The target was a peptidyl-prolyl cis-trans isomerase, an enzyme that speeds rotation about the peptide bond preceding proline.

Target sequence: MATATFTKVVIKQGTGEPVQTGRSITVHALGQQLVDGKKVKFWSTKDPGQKAFTYQAGMGKVIRGWDDGCMTMRVGETAELTIPGKYGYPDGLSAWSIARNATLVFEIEILSQK

The site combined aromatic residues on strands (F42, W43, F53, F106), W66 on a helix, and loops that included P48 to K51, M59 to I63, Y89 and L93 to W96. The binder was a nanobody, numbered here sequentially along its chain rather than by an antibody scheme.

Starting nanobody: QVQLVESGGGLVQTGDSLRLSCAASGRTFSLQAMGWFRQAPGKERELVAAIYFSDGKTYYADFAKGRFTISRDNAKNMLYLRMSSLKPEDTAVYYCAANENPLFFEYARSIDYWGQGTQVTVSS

Co-folded model of the target and the binder:
């Protein structure tokens, strides 16, 4: 069986363009990891000193589960993406206390696409 | 705002060593990662090495492992890259990079602050 790179729960439907490979998208994001089944925040674009994040969609510029998940979204959409550790940071990321193979949960809002 | 100024590039021969320096100034207290990228002609910028401030851990691209060493002097806000056993393939503009958020630091499009770059040329 193939393991999905993400699962998705739509929080707010978007009415804009679908995200398209190669286009630059700008998002707000809340990053969490599951610790004993509970969401524990590690980062947000809305934290002090942070800003909305812009990247080229579908081009491997972010972790795989995020990239694949956002490719299913539309401008104006907010969704929660649950990403297995294999498609996130399988070795962890100590700077943000992301544990090895942690399941990641990102709430992502697509603000714009250029 | 953060300003990054690289120095130490130049023309060297195959097998030589070279140390690059990057001076950081401005609101440096907010930085959580720094590193080096390089860009050869006609290629995209690629990560060379990174250091994460919270725990001092380092990352090296495969081509850099065993040859390059990243280090930081926190008191002086200096980042260094010692390059040894240089090859013509290492010829590139080397850029100092810094982020307030270390997430996705390995991706050039995620970098908050860039230096102007310093040219390293390795002749046969």
């Amino acid at each position: 069986m193939a393991t999905a790179t993400f699962t998705k729960v739509v929080i707010k439907q978007g009415t804009g363009e679908p995200v398209q490979t190669g286009r630059s998208i700008t998002v707000h994001a809340l990053g969490q990891q599951l610790v004993d089944g509970k969401k524990v925040k590690f980062w947000s674009t809305k934290d002090p000193g942070q800003k909305a994040f812009t990247y080229q969609a579908g081009m491997g510029k972010v972790i795989r589960g995020w990239d694949d998940g956002c490719m299913t979204m539309r401008v104006g959409e907010t969704a929660e993406l649950t990403i297995p550790g294999k498609y996130g940071y399988p070795d962890g990321l100590s700077a943000w206390s992301i544990a090895r193979n942690a399941t990641l949960v990102f709430e992502i809002e697509i603000l714009s696409q250029k | 705002q953060v300003q990054l100024v690289e120095s130490g590039g130049g023309l060297v021969q195959t097998g030589d060593s070279l140390r690059l320096s990057c001076a950081a100034s401005g609101r440096t207290f907010s930085l959580q990662a720094m590193g080096w990228f390089r860009q050869a002609p006609g290629k995209e910028r690629e990560l060379v090495a990174a250091i994460y401030f919270s725990d001092g851990k380092t990352y090296y691209a495969d081509f850099a492992k065993g040859r390059f060493t990243i280090s930081r002097d926190n008191a002086k806000n200096m980042l260094y890259l010692r390059m040894s056993s240089l090859k013509p393939e290492d010829t590139a503009v080397y850029y100092c990079a810094a982020n307030e958020n270390p997430l996705f630091f390995e991706y050039a499009r995620s970098i908050d602050y860039w230096g102007q770059g310093t040219q390293v040329t390795v002749s046969s």

Every structure and binding outcome below was computed, and none was measured. At the start, the binder's CDR3 loop set P102 against target W96, L103 against target F42, W43 and F106, and F104 against target F53, V62, I63, W66 and Y89. In CDR2, Y52 rested on target A95. Each variant was compared with the parent, meaning the best design up to that point.

The first variant, K57D+E106R, gave a predicted loss. Binder K57 in CDR2 had made no lasting contact, and E106 in CDR3 had only grazed target Y89. Both charges were reversed, but the variant could not be placed reliably on the target, so the cause remained unclear.

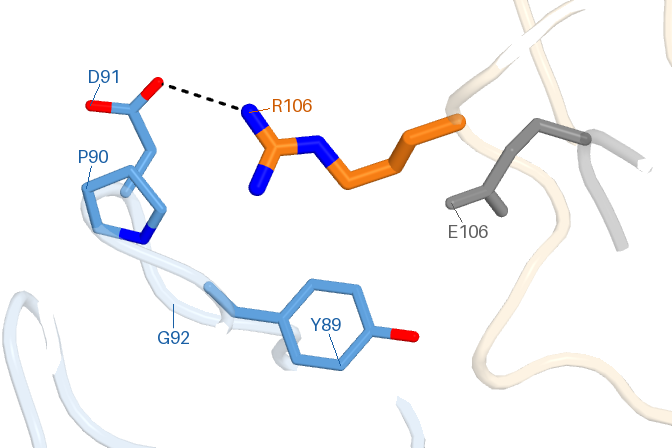
E106R is shown near target Y89, P90, D91 and G92, with the old side chain gray, the new one orange and the target's residues blue. In every panel, a dashed line is a polar contact in that particular model; the text counts only contacts that most of the models share.

Y107W left predicted binding about level, and the parent stayed. The binder's tyrosine, in CDR3, had brushed target V62 and I63. The larger ring brought no evident benefit, and its position was too uncertain to assign contacts.

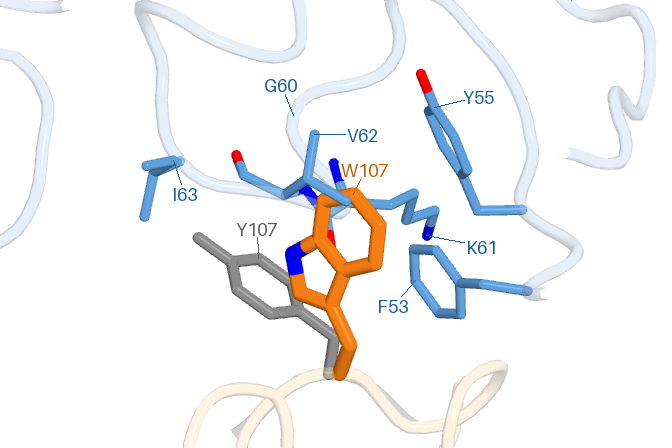
Y107W is overlaid on the parent's pose near target G60, K61, V62 and I63.

A predicted loss followed L103S. The binder's leucine had sat among target F42, W43 and F106. No dependable pose emerged for serine, but a small polar side chain would probably leave those aromatic rings poorly covered.

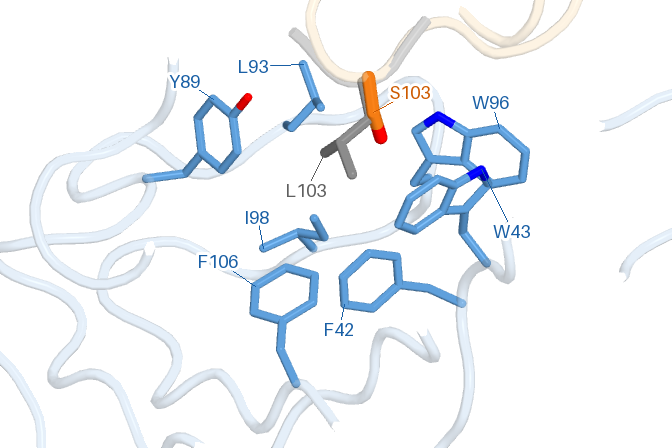
L103S is overlaid on the parent's pose among target F42, W43, W96 and F106.

Q32I+E106V produced a predicted loss. Binder Q32 in CDR1 had lacked a regular partner, and E106 had only skimmed target Y89. Both became branched and hydrophobic, but with the variant's placement uncertain, the contacts offered no explanation.

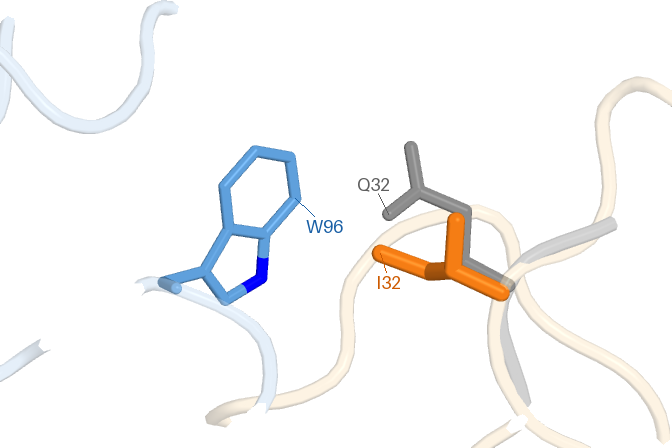
Q32I is overlaid on the parent's pose with target W96.

Y107R brought a predicted gain and became the parent. Where tyrosine had lightly touched target V62 and I63, arginine hydrogen-bonded to the backbone of target G60 and V62 and lay against I63. Binder L103 also reached target W96. Arginine's long arm ends in a broad group of hydrogen-bond donors, which probably suited the backbone carbonyls of this loop.

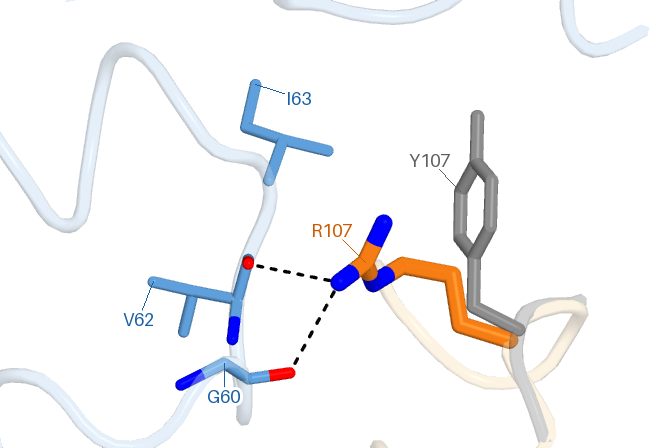
Y107R is shown by target G60, V62 and I63, with the old binder overlaid on the new pose.

With Y59L+L103K came a large predicted loss. Binder Y59 in CDR2 had been at the fringe of target S94 and A95, whereas L103 had nestled among target F42, W43, W96 and F106, its backbone bonded to target Y89. The variant had no trustworthy pose. Burying a charge among aromatic rings was the likelier cost, consistent with the serine result, although Y59L could have contributed.

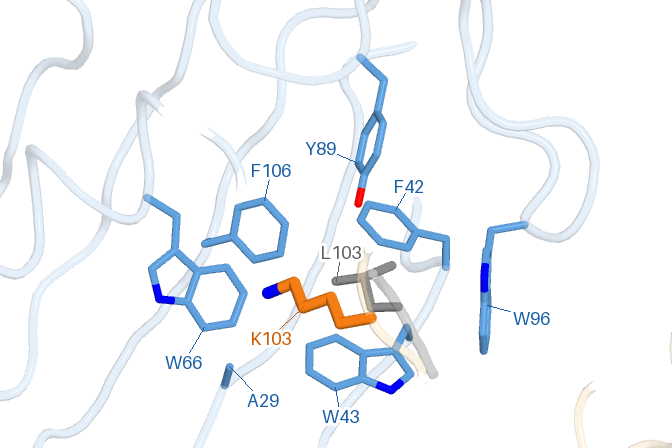
L103K is overlaid on the parent's pose among target F42, W43, Y89, W96 and F106.

D55L+N101Q yielded a predicted gain, and both replacements were carried forward. In CDR2, the binder's aspartate had found no stable partner, while leucine leaned on target W96. In CDR3, glutamine kept asparagine's contact with target F53. New hydrophobic cover for the tryptophan was a plausible reason, but neither replacement was tested alone.

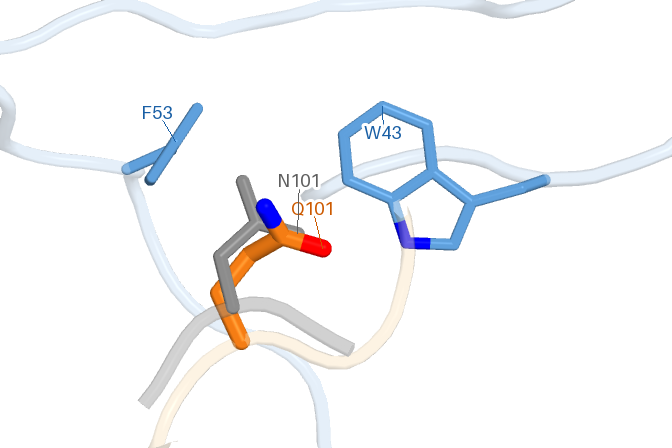
N101Q is shown beside target W43 and F53.

R109E made little predicted difference and was not kept. The binder's arginine, in CDR3, had rested against target G60 and made a backbone hydrogen bond to target K61, whereas glutamate only grazed them. Tolerance of a charge reversal suggested that this side chain contributed little.

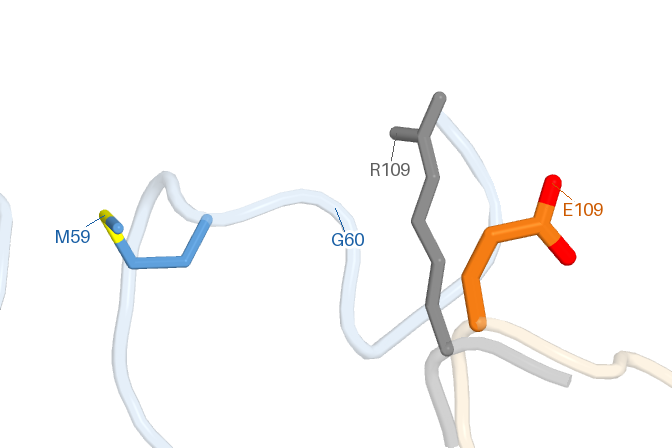
R109E is shown near target M59 and G60.

For Y52I+P102V, the result was a predicted loss. Binder Y52 had covered target A95 and W96, and isoleucine held neither. Valine retained proline's contact with target W96 and added W43, while binder L103 reached target W66. These additions apparently failed to offset the missing tyrosine ring, though the two effects could not be separated.

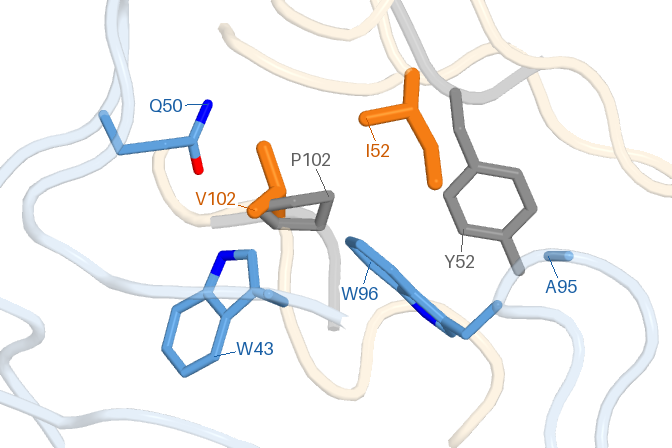
Y52I and P102V are shown with target W43, Q50, A95 and W96.

P102E+E106N led to a predicted gain and became the parent. The binder's new glutamate stayed against target W96, as proline had, and also hydrogen-bonded to target Q50. Asparagine remained on target L93 but gave up the hydrogen bond and packing that E106 had by then formed with target Y89.

Elsewhere, binder S30 gained a backbone hydrogen bond to target K51, binder L55 reached target A95, and binder R107 bonded to the backbone of target K61. The benefit may have come from the Q50 bond, this wider settling, or both, and could not be assigned to one replacement.

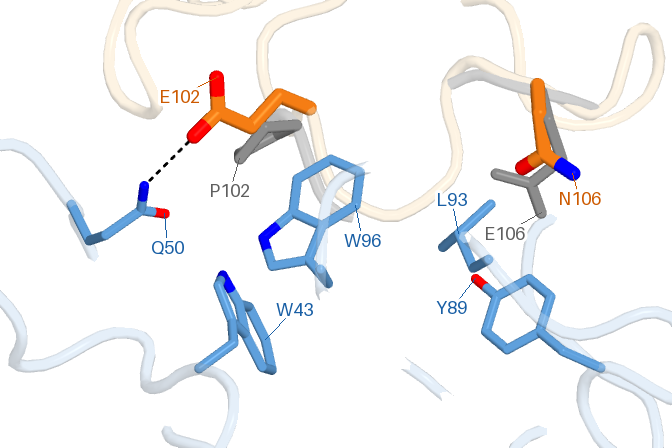
P102E and E106N are shown with target W43, Q50, Y89, L93 and W96.

Y52W+E100D caused a large predicted loss. Tryptophan touched target A95 and W96 just as tyrosine had, but the salt bridge from binder E100 in CDR3 to target K51 dwindled to a faint contact. Binder Q101 also lost its contact with target W43, and R107 its bond to the target K61 backbone. Aspartate, one carbon shorter, probably could not reach the lysine, though the bulkier ring might also have shifted the binder.

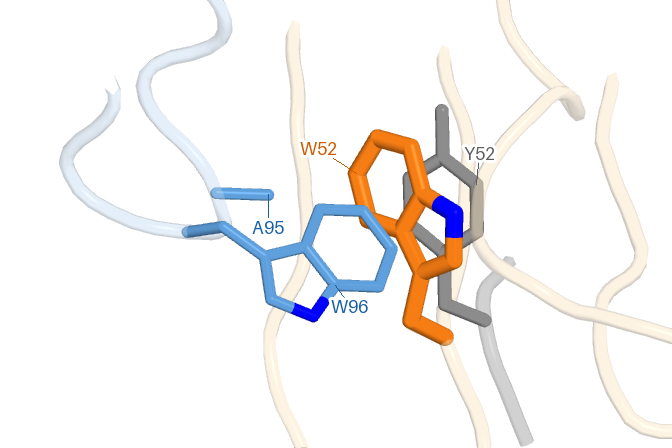
Y52W is shown beside target A95 and W96.

Q101Y registered a predicted loss. The binder's glutamine had lain against target W43 and F53. Tyrosine kept F53, met target K51 and hydrogen-bonded to the backbone of target A52, but left W43. The new contacts evidently did not compensate, perhaps because the rigid ring fitted less well than a slender side chain.

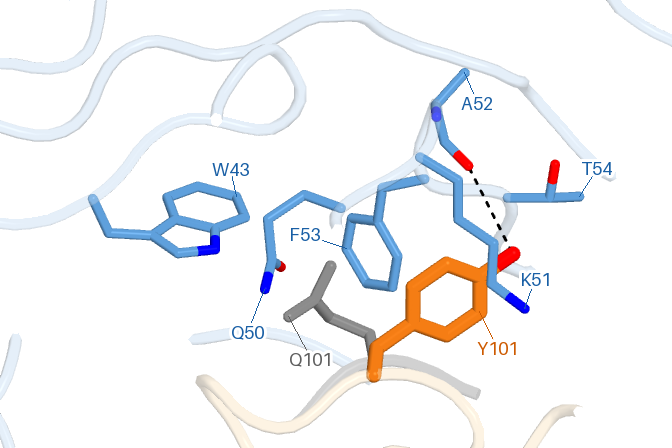
Q101Y is shown with target W43, K51, A52 and F53.

A large predicted loss accompanied E102Q+R107L. Glutamine stayed on target W96 without glutamate's bond to target Q50. Leucine touched only target V62, giving up I63 and arginine's bonds to the backbone of target G60, K61 and V62. Binder S30 and Q101 lost their contacts with target K51 and W43, respectively, while binder R109 gained backbone bonds with target M59 and K61. Both replacements removed hydrogen bonds, so either could have mattered.

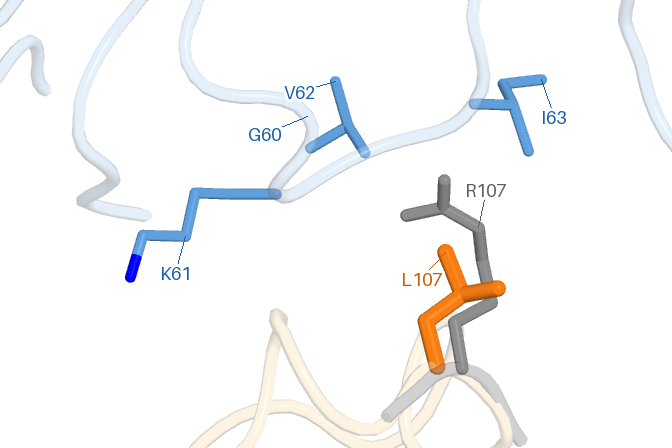
R107L is shown beside target G60, K61, V62 and I63.

R107W, made alone, also gave a large predicted loss. Tryptophan preserved contact with target V62 and I63 but none of arginine's backbone bonds. Binder S54 gained a bond to the target G49 backbone, and binder S30 lost its bond to target K51. Together with the earlier tie between tyrosine and tryptophan, this suggested that position 107 depended on hydrogen bonding more than bulk.

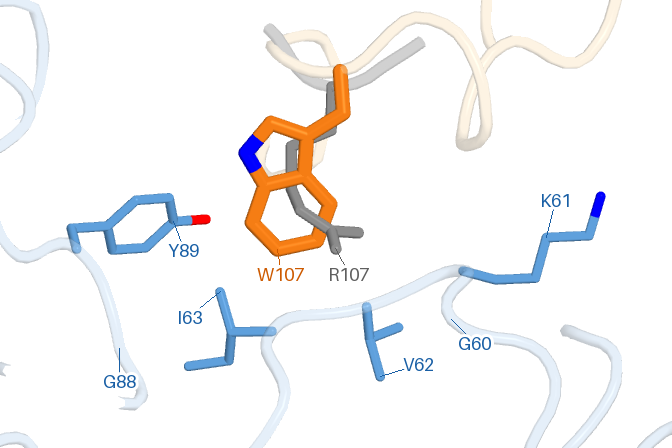
R107W is shown with target G60, K61, V62, I63 and Y89.

S54I delivered a predicted gain and was carried forward. In CDR2, serine's hydrogen bond to target Q50 gave way to isoleucine lying against target G49 and Q50. Binder R109 gained a bond to the target M59 backbone, while binder Q32 lost one to the target G49 backbone. Close nonpolar contact may have been worth more here than a hydrogen bond that water could also supply.

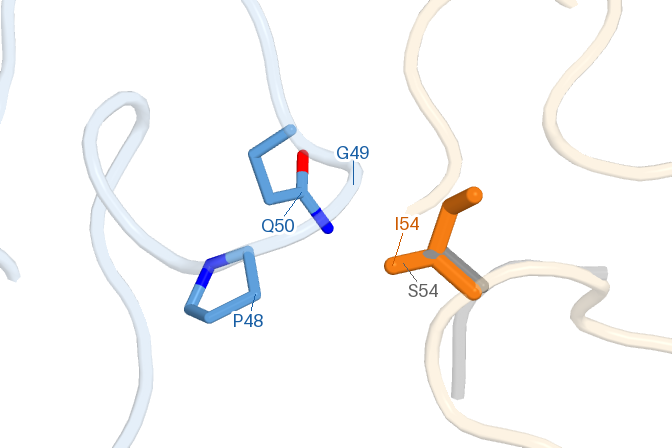
S54I is shown beside target P48, G49 and Q50.

E102I+R107K ended in a large predicted loss. Binder E102 had engaged target Q50 and W96, and R107 the target loop from G60 to I63. The new pose was too uncertain to read. Isoleucine's side chain cannot hydrogen-bond, and lysine keeps arginine's charge without its spread of donors, so either replacement could have been responsible.

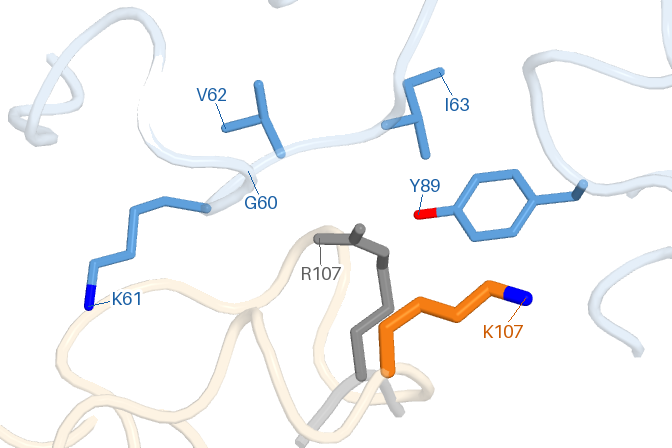
R107K is overlaid on the parent's pose near target G60, K61, V62 and I63.

F104I was roughly neutral for predicted binding and was not adopted. The binder's phenylalanine had contacted target F53, V62, I63 and W66, while isoleucine kept only F53. Binder E100 lost its salt bridge to target K51, L103 its backbone bond to target Y89, and R107 its bond to the target K61 backbone. A new salt bridge from binder D112 to target K61 may have compensated, but the contacts did not fully explain the tie.

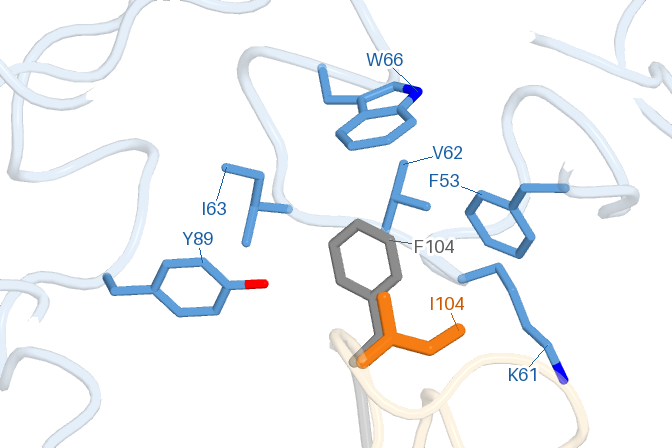
F104I is shown among target F53, V62, I63, W66 and Y89.

The best design overall carried S54I+D55L+N101Q+P102E+E106N+Y107R. It showed a large predicted gain over the start and had a confidently modelled interface.

Final nanobody: QVQLVESGGGLVQTGDSLRLSCAASGRTFSLQAMGWFRQAPGKERELVAAIYFILGKTYYADFAKGRFTISRDNAKNMLYLRMSSLKPEDTAVYYCAANEQELFFNRARSIDYWGQGTQVTVSS

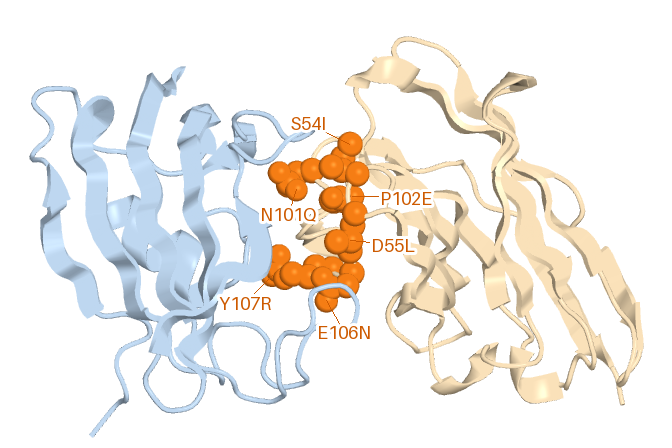
The final complex is shown with the target pale blue, the binder pale orange and the side chains that differ from the start as orange spheres.

For this target, the predictions favored a hydrophobic CDR3 center with polar anchors on either side. Binder position 103 suited leucine, seated among target F42, W43, W96 and F106, while its neighbor 104 accepted phenylalanine or isoleucine. The best-supported anchor was arginine at binder 107, bonded to the target backbone from G60 to V62. In CDR2, isoleucine at 54 was favored against target G49 and Q50.

With less certainty, because the evidence came from paired replacements, the predictions favored binder glutamates at 100 and 102 for target K51 and Q50, and binder Y52 and L55 over target A95 and W96. Binder Q101 by target W43 and F53, and N106 by target L93, also arrived in pairs. The choices to avoid were a small polar residue, and probably a charged one, at binder 103, an aromatic ring in place of R107, tyrosine at 101, and probably any shortening of E100.